An arginine on one helix of the target, with an aspartate about a turn away, is the most distinctive feature of this site, because it sets opposite charges side by side on the surface. The target is the CRISPR type III-B/RAMP module-associated protein Cmr5 from Cyanophyceae, and the binder is a 94-residue minibinder.

Target sequence: MGGYVIECSLKSLICDREGKTNFKDTRVFKQGLSGSQLHSLSKLLETVPALQRAIELDRTNRYRDAWNTVSDIWRNDSLRYSDKMGDKQESQRFIKAIKVLHRFILDQQGETS

Starting binder: SLPPRLRLEDADGNPIDLPAESEIRREAERAARIPSLDAAAREFRRILRLHASALGLDEPGSEARLTITAEGRTVTLTARRTPDDRLRITTTEN

The two are predicted to dock like this:
Amino acid sequence: MGGYVIECSLKSLICDREGKTNFKDTRVFKQGLSGSQLHSLSKLLETVPALQRAIELDRTNRYRDAWNTVSDIWRNDSLRYSDKMGDKQESQRFIKAIKVLHRFILDQQGETS
Amino acid sequence: SLPPRLRLEDADGNPIDLPAESEIRREAERAARIPSLDAAAREFRRILRLHASALGLDEPGSEARLTITAEGRTVTLTARRTPDDRLRITTTEN
């Protein structure tokens, strides 16, 4: 659930940057990613280099730490998501990281006026 | 010609100090030299959004104002973390 929020947020940002309402109409979808890559947070982030750089160069480490936390837990498919969430402290770290990243991605979307 | 003057302030009007070699300062100075005022403003909005946490925009009610003065014109961008935890940026020109 948590990683899906970030996946959807990245796809929404890509739509916003390309001026599309549907991800399937984006250049990223049509020309870049295929199959399981459409669900890979790392592959999606690579399609937004300015955001990737911002996470990598973040002097506060706030976004980098959040990204690493989410990517580590979400990428561990052999460790079931529910197993990770059984540890209360790990669950709280994951949810906090999701909130941080989600807001950061939403902040990047432009508003007219 | 004179270089653009950049001023960055919090909600109380206190200067927000950035390290001399910060990426934010470099990006802002580069954007200040964009001839099109509309294009410069778009770039300043991108910079404020990308660096909101470093500018102190994490808590609801927090604010950062970027004022750019060049060639007798002043543009002010105000970024605010709203009560619903969204980032809102307004642009004012004089």

That pair is the target's R103 and D107. Every structure and binding effect here is inferred by computation, and none is observed in an experiment. Each variant is built on and compared with the best design so far, called the reference.

## Variant 1: R49P

R49, in the binder's second helix, lies against target D107 and G110, hydrogen bonds to the D107 backbone, and bonds to Q108 through its own backbone. Proline here is predicted to be helpful, and the variant becomes the reference.

P49 rests on D107 and Q108 and keeps the backbone bond. Binder L50 also gains contact with target A50 and Q108, and binder E23 with target L57. The compact ring probably lets the helix sit closer.

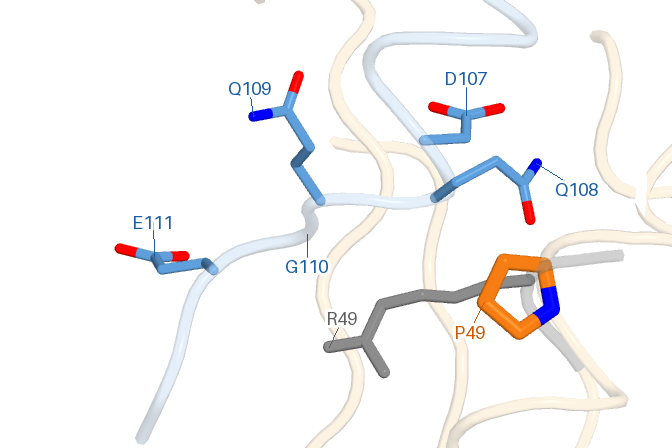
R49P beside target D107, Q108 and G110, with the old side chain in gray, the new one in orange and target residues in blue. These views use one predicted model apiece and draw its polar contacts as dashes; the text counts only contacts that most of the models share.

## Variant 2: S53G/A54H/I89Q/T90F

In the binder's second helix, S53 leans on target Y63 and A54 grazes T60. On its fourth strand, I89 brushes target E111 and T90 makes no lasting contact. Predicted affinity is higher, so all four substitutions are carried forward.

H54 lies against target R59 and T60 and hydrogen bonds to the R59 backbone. G53 makes only slight contact, and Q89 and F90 none that persists. New hydrogen bonds also link binder D58 to target Y63, and the backbones of binder A20 and L50 to target R59 and Q108. Histidine's reach to the target loop is a plausible contributor, though it is not tested alone.

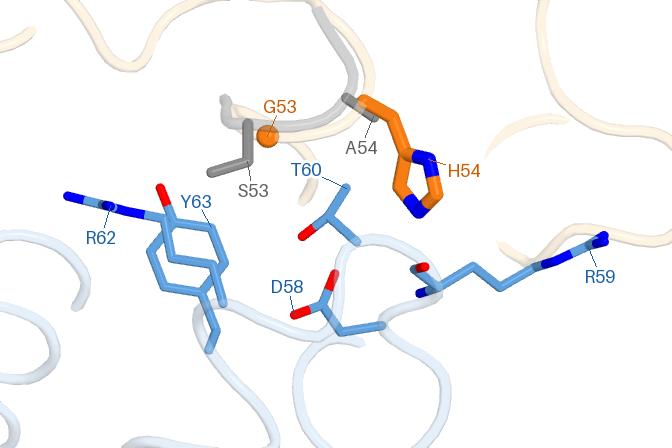
S53G and A54H near target R59, T60 and Y63.

## Variant 3: E23L/R81D/D85Y/L87H

Binder E23 forms a salt bridge with target R53 and touches L57. On the binder's strands, R81 pairs with target D107 and lies along R103, D85 pairs with R103, and L87 covers D107. The combination is predicted to be very damaging.

No reliable binding arrangement emerges. Removing salt bridges while placing an acid near D107 probably spoils the charge match, but the blame cannot be divided.

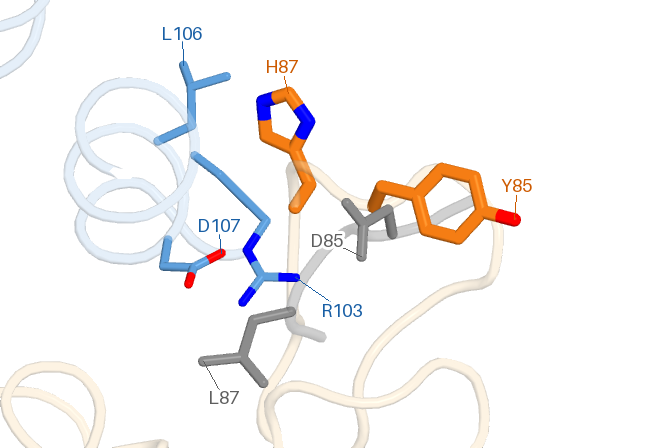
L87H and D85Y near target R103 and D107, overlaid on the reference's pose.

## Variant 4: L50N/D58E/D85S

Binder L50 nestles among target A50, L51, A54 and Q108. D58, in a binder loop, pairs with target R62 and R103 and hydrogen bonds to Y63, while binder D85 also pairs with R103. Predicted affinity is much lower.

The binder has no dependable placement. Asparagine puts a polar group on a largely nonpolar patch, serine removes a charge, and glutamate lengthens an acidic side chain. Any of these could contribute.

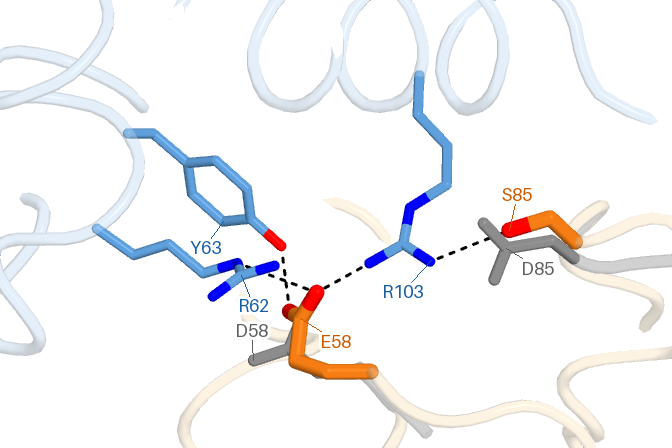
D58E and D85S with target R62, Y63 and R103.

## Variant 5: P49R/H54M/D85G

Binder P49 sits on target D107 and Q108, H54 bonds to the target R59 backbone, and D85 pairs with target R103. Replacing them is predicted to be strongly harmful.

R49 recovers its bond to the D107 backbone, but M54 only leans on T60 and G85 scarcely reaches R103. Binder L50 no longer rests against target Q108, and binder A20 loses its bond to R59, although binder G53 gains one to Y63. The losses, spread across the interface, likely outweigh the gains.

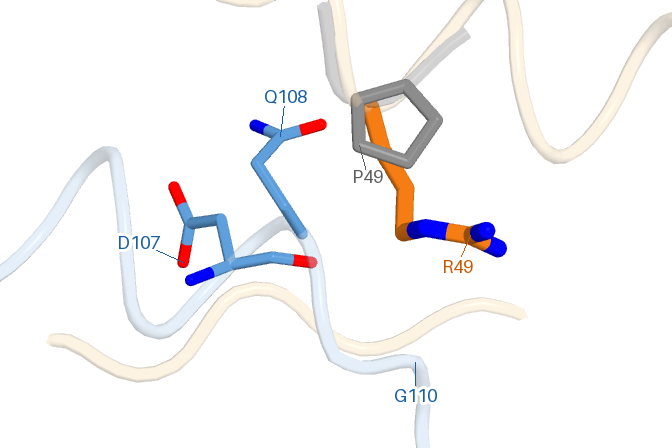
P49R beside target D107, Q108 and G110.

## Variant 6: I24L

I24, in the binder's first helix, has no sustained contact with the target. Even so conservative a substitution is predicted to be harmful.

L24 also stays off the target, and the only new contact is a backbone hydrogen bond from binder G53 to target Y63. The contacts do not explain this result.

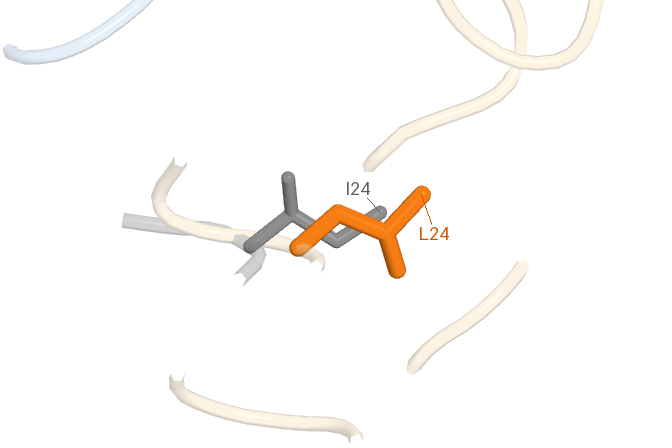
I24L, with no target residue near enough to draw.

## Variant 7: A20L/R45K/D58A

Binder A20 bonds through its backbone to target R59, and R45 skims target T112 and S113. Binder D58 engages target R62, Y63 and R103. The set is predicted to be tolerated, with about the same affinity, and the reference stays.

L20 only grazes R59 and K45 loses touch. A58 keeps the backbone bond to R103 but none of the side-chain interactions. The salt bridges at this position thus appear dispensable, perhaps because exposed charges are nearly as well satisfied by water, although the other substitutions could mask a cost.

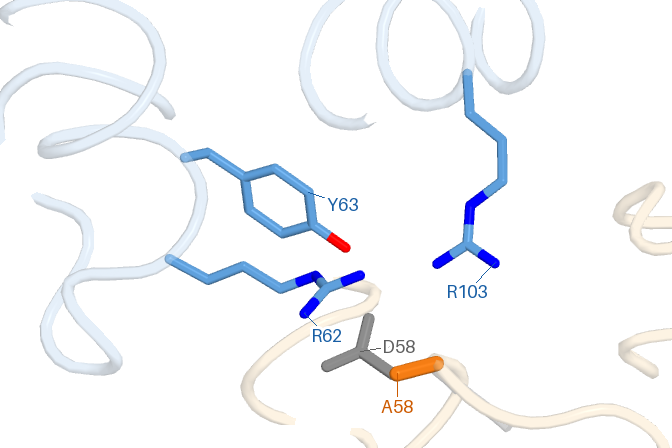
D58A facing target R62, Y63 and R103.

## Variant 8: A20W/S22D/D58E/L87N

In the loop before the binder's first helix, A20 bonds to target R59 and S22 brushes it. Binder D58 pairs with target R62 and R103, and L87 lies on target D107. Here predicted affinity falls sharply.

The modelled complex is uncertain. Tryptophan may crowd the loop, or asparagine may cover D107 poorly. Since alanine is accepted at 58, any harm from glutamate would more likely reflect its extra length than lost aspartate contacts.

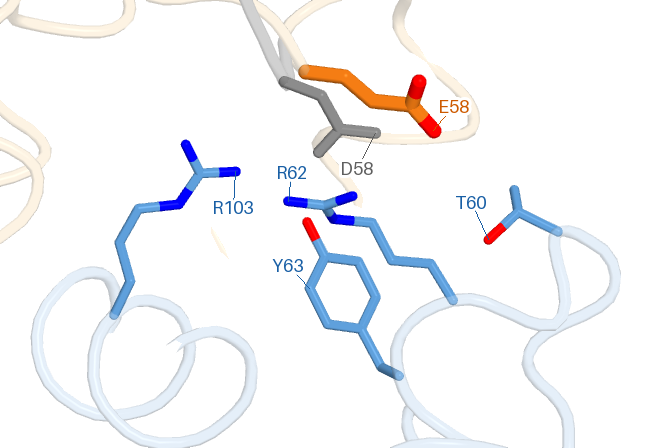
D58E near target R62, Y63 and R103, superimposed on the reference's pose.

## Variant 9: R81I

R81, on the binder's third strand, forms a salt bridge with target D107 and lies against R103 despite their like charges. Isoleucine is predicted to be severely damaging.

This substitution alone leaves the binder without a credible docking position. A short, branched hydrocarbon cannot pair with D107, which suggests that arginine's reach and charge more than repay any repulsion from R103.

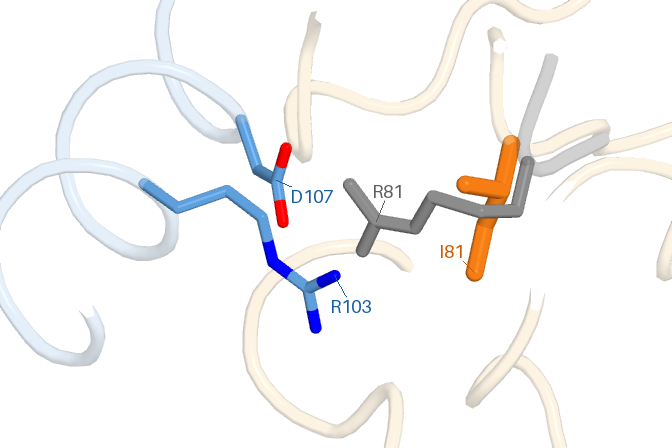
R81I with target R103 and D107, shown on the reference's pose.

## Variant 10: A52R/D85N/R88Q

Binder A52 just reaches target Y63, while D85 and R88 form salt bridges with target R103 and E111, respectively. Together, the substitutions are predicted to be very harmful.

No convincing complex results. Amides can hydrogen bond but lack the charges those pairings need, and the added arginine may be repelled by nearby target R62. Neither explanation is tested separately.

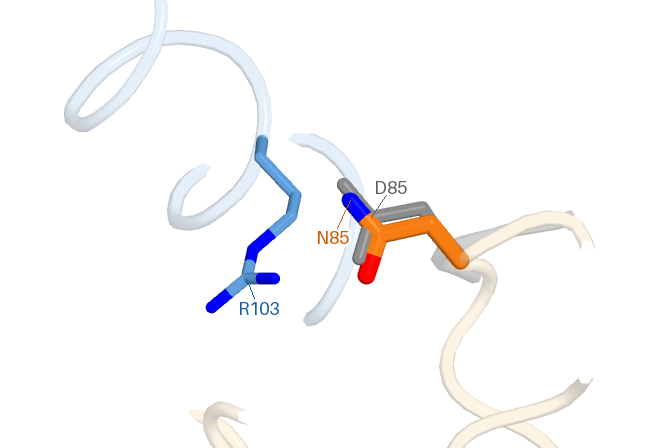
D85N beside target R103, overlaid on the reference's pose.

## Variant 11: R46H/L50I/Q89R

Binder R46 sits near the like-charged target R17, L50 fills the patch around target A50, L51 and A54, and Q89 has no steady partner. Predicted affinity is far lower.

The binder's position becomes uncertain. Isoleucine is still hydrophobic, but it branches next to the backbone and may fit the patch or the helix less well. The other substitutions could also be responsible.

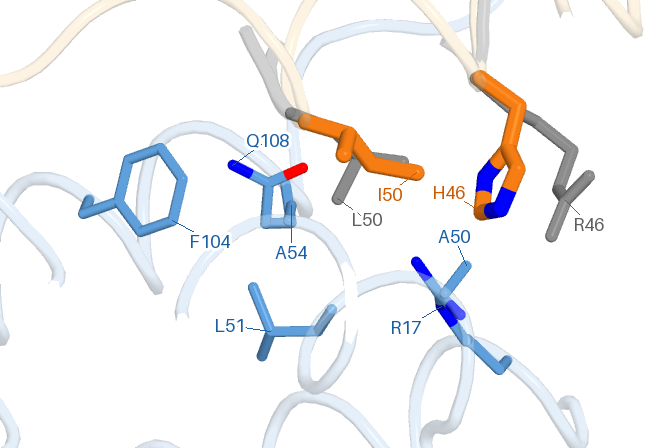
L50I and R46H near target R17, A50, L51 and A54, placed on the reference's pose.

## Variant 12: R45T/P49L/L87K/Q89M

Binder R45 lightly touches target T112 and S113, P49 rests on D107 and Q108, L87 rests on D107, and Q89 is free of the target. This set is predicted to be highly damaging.

There is no trustworthy arrangement to inspect. Lysine might seem a natural partner for D107, but it adds positive charge near binder R81 and target R103. Leucine at 49 may also undo proline's close fit.

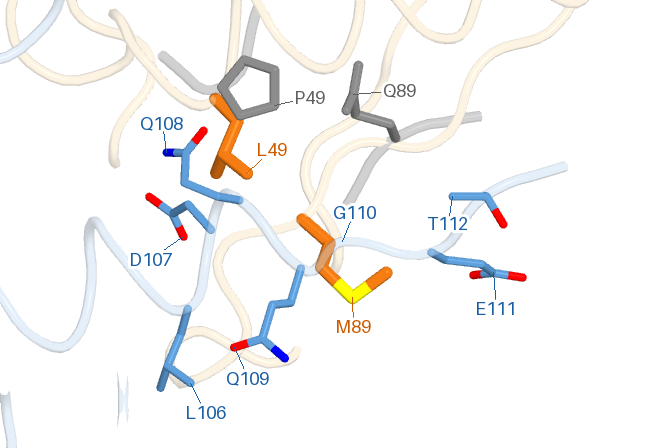
P49L and Q89M by the target stretch from L106 to T112, shown on the reference's pose.

## Variant 13: L50D

Binder L50 contacts target A50, L51, A54 and Q108, joining two target helices. With aspartate there, predicted affinity drops steeply.

The complex no longer takes a well-defined form, and this substitution is the only difference. Aspartate probably forfeits the hydrophobic contact and pays to shed water where no positive partner awaits.

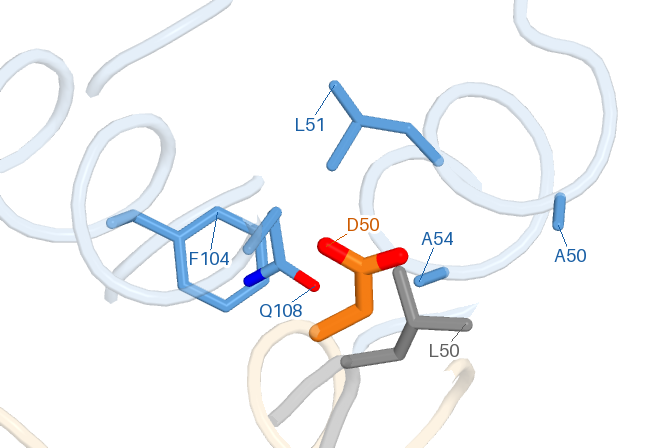
L50D among target A50, L51, A54, F104 and Q108, superimposed on the reference's pose.

## Variant 14: S22W/H51F/R81Y

Binder S22 and H51 make glancing contact with target R59 and A54, respectively, and R81 pairs with target D107. The three aromatic replacements are predicted to be strongly harmful.

No binding mode stands out. Tyrosine could stack on R103 but cannot form the D107 salt bridge. That agrees with R81I, although added bulk at 22 and 51 may matter too.

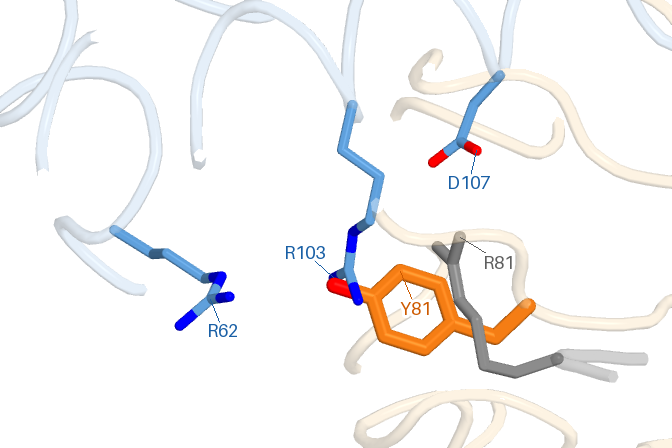
R81Y near target R62, R103 and D107, overlaid on the reference's pose.

## Variant 15: R26A/R42K/P49R/H54D

Binder R26 and R42 have no lasting target contacts, whereas P49 lies on target D107 and Q108 and H54 bonds to the target R59 backbone. Much lower affinity is predicted.

The binder's placement is unreliable. Restoring R49 reverses an earlier gain, and aspartate cannot donate a hydrogen bond to a backbone carbonyl as histidine can. These are likelier causes than the substitutions that remove no contact.

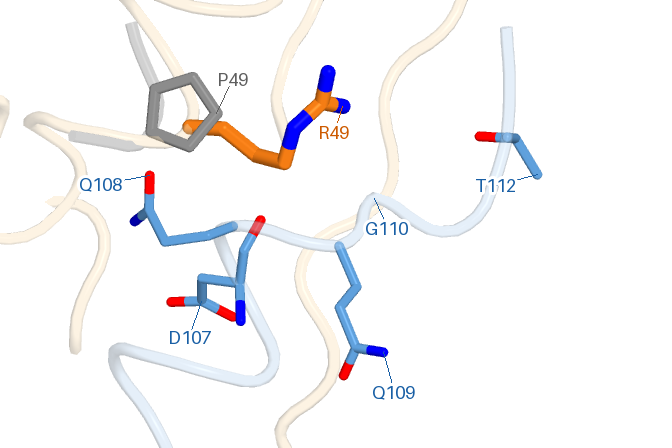
P49R beside target D107, Q108 and G110.

## Variant 16: P49R/L50D/H54M/D58E

Binder P49 and L50 meet target Q108 and its surroundings, H54 meets target R59 and T60, and D58 meets target R62, Y63 and R103. Changing all four is predicted to be extremely damaging.

A well-supported complex is lacking. L50D has that effect by itself, so the result says little about the other three.

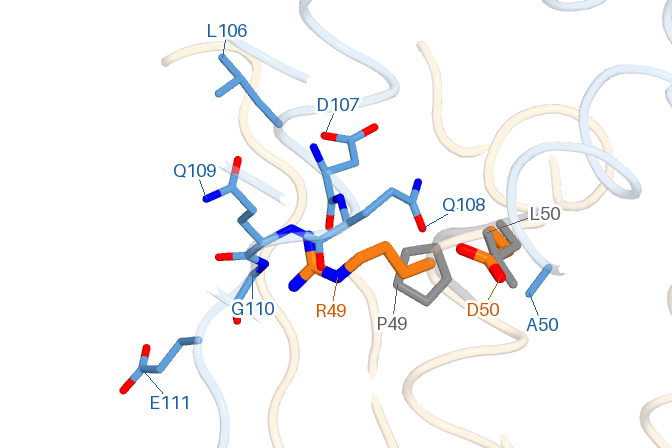
L50D and P49R near target A50, D107 and Q108, placed on the reference's pose.

## Variant 17: P3D/R26A/H51N

P3, near the binder's N-terminus, and R26, in its first helix, have no steady target contact. Binder H51 only skims target A54. The combination is predicted to be advantageous and becomes the reference.

None of the new side chains holds a target contact, so the contacts leave the gain unexplained. A more negative binder might suit this arginine-rich site, but that is conjecture.

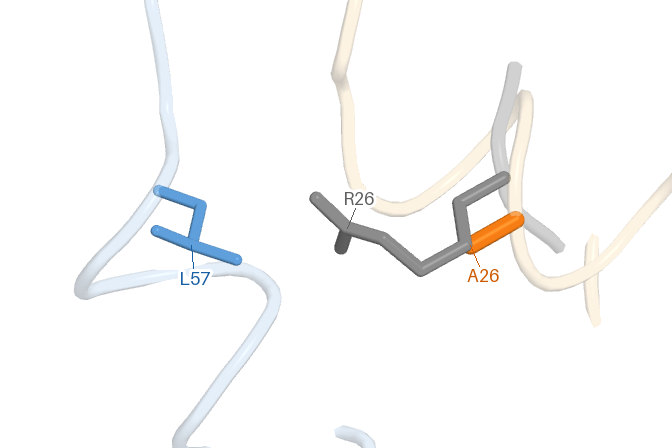
R26A with target L57.

## What the predictions favor

Variant 17 is the best design overall, with much higher predicted affinity than the start and a confidently modelled interface. It carries P3D/R26A/R49P/H51N/S53G/A54H/I89Q/T90F.

Final binder: SLDPRLRLEDADGNPIDLPAESEIRAEAERAARIPSLDAAAREFRRILPLNAGHLGLDEPGSEARLTITAEGRTVTLTARRTPDDRLRQFTTEN

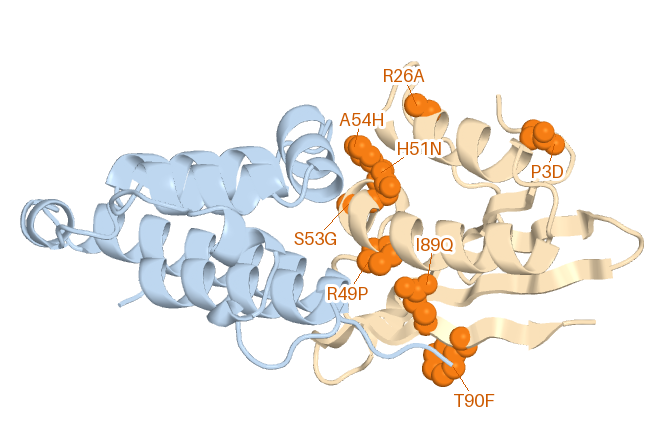
The whole final complex, with the target pale blue, the binder pale orange and side chains that differ from the start as orange spheres.

The predictions favor a hydrophobic anchor surrounded by matched charges. Single substitutions give the clearest support to leucine at binder position 50 on the target's A50/L51/A54 patch, arginine at 81 facing target D107, and proline at 49 against target D107 and Q108.

Evidence from combined substitutions also favors histidine at binder position 54 for the target R59 backbone, aspartate at 85 for target R103, and leucine at 87 over target D107. Binder E23 and R88 supply matching charges for target R53 and E111. Position 58 accepts aspartate or alanine in the variants tried, while every variant with glutamate there fares badly, always alongside other changes.

The changes to avoid, according to the predictions, are a charged or polar side chain at 50, loss of the positive charge at 81, and probably loss of the acid at 85. Positions off the interface deserve care as well, since even I24L lowers predicted affinity.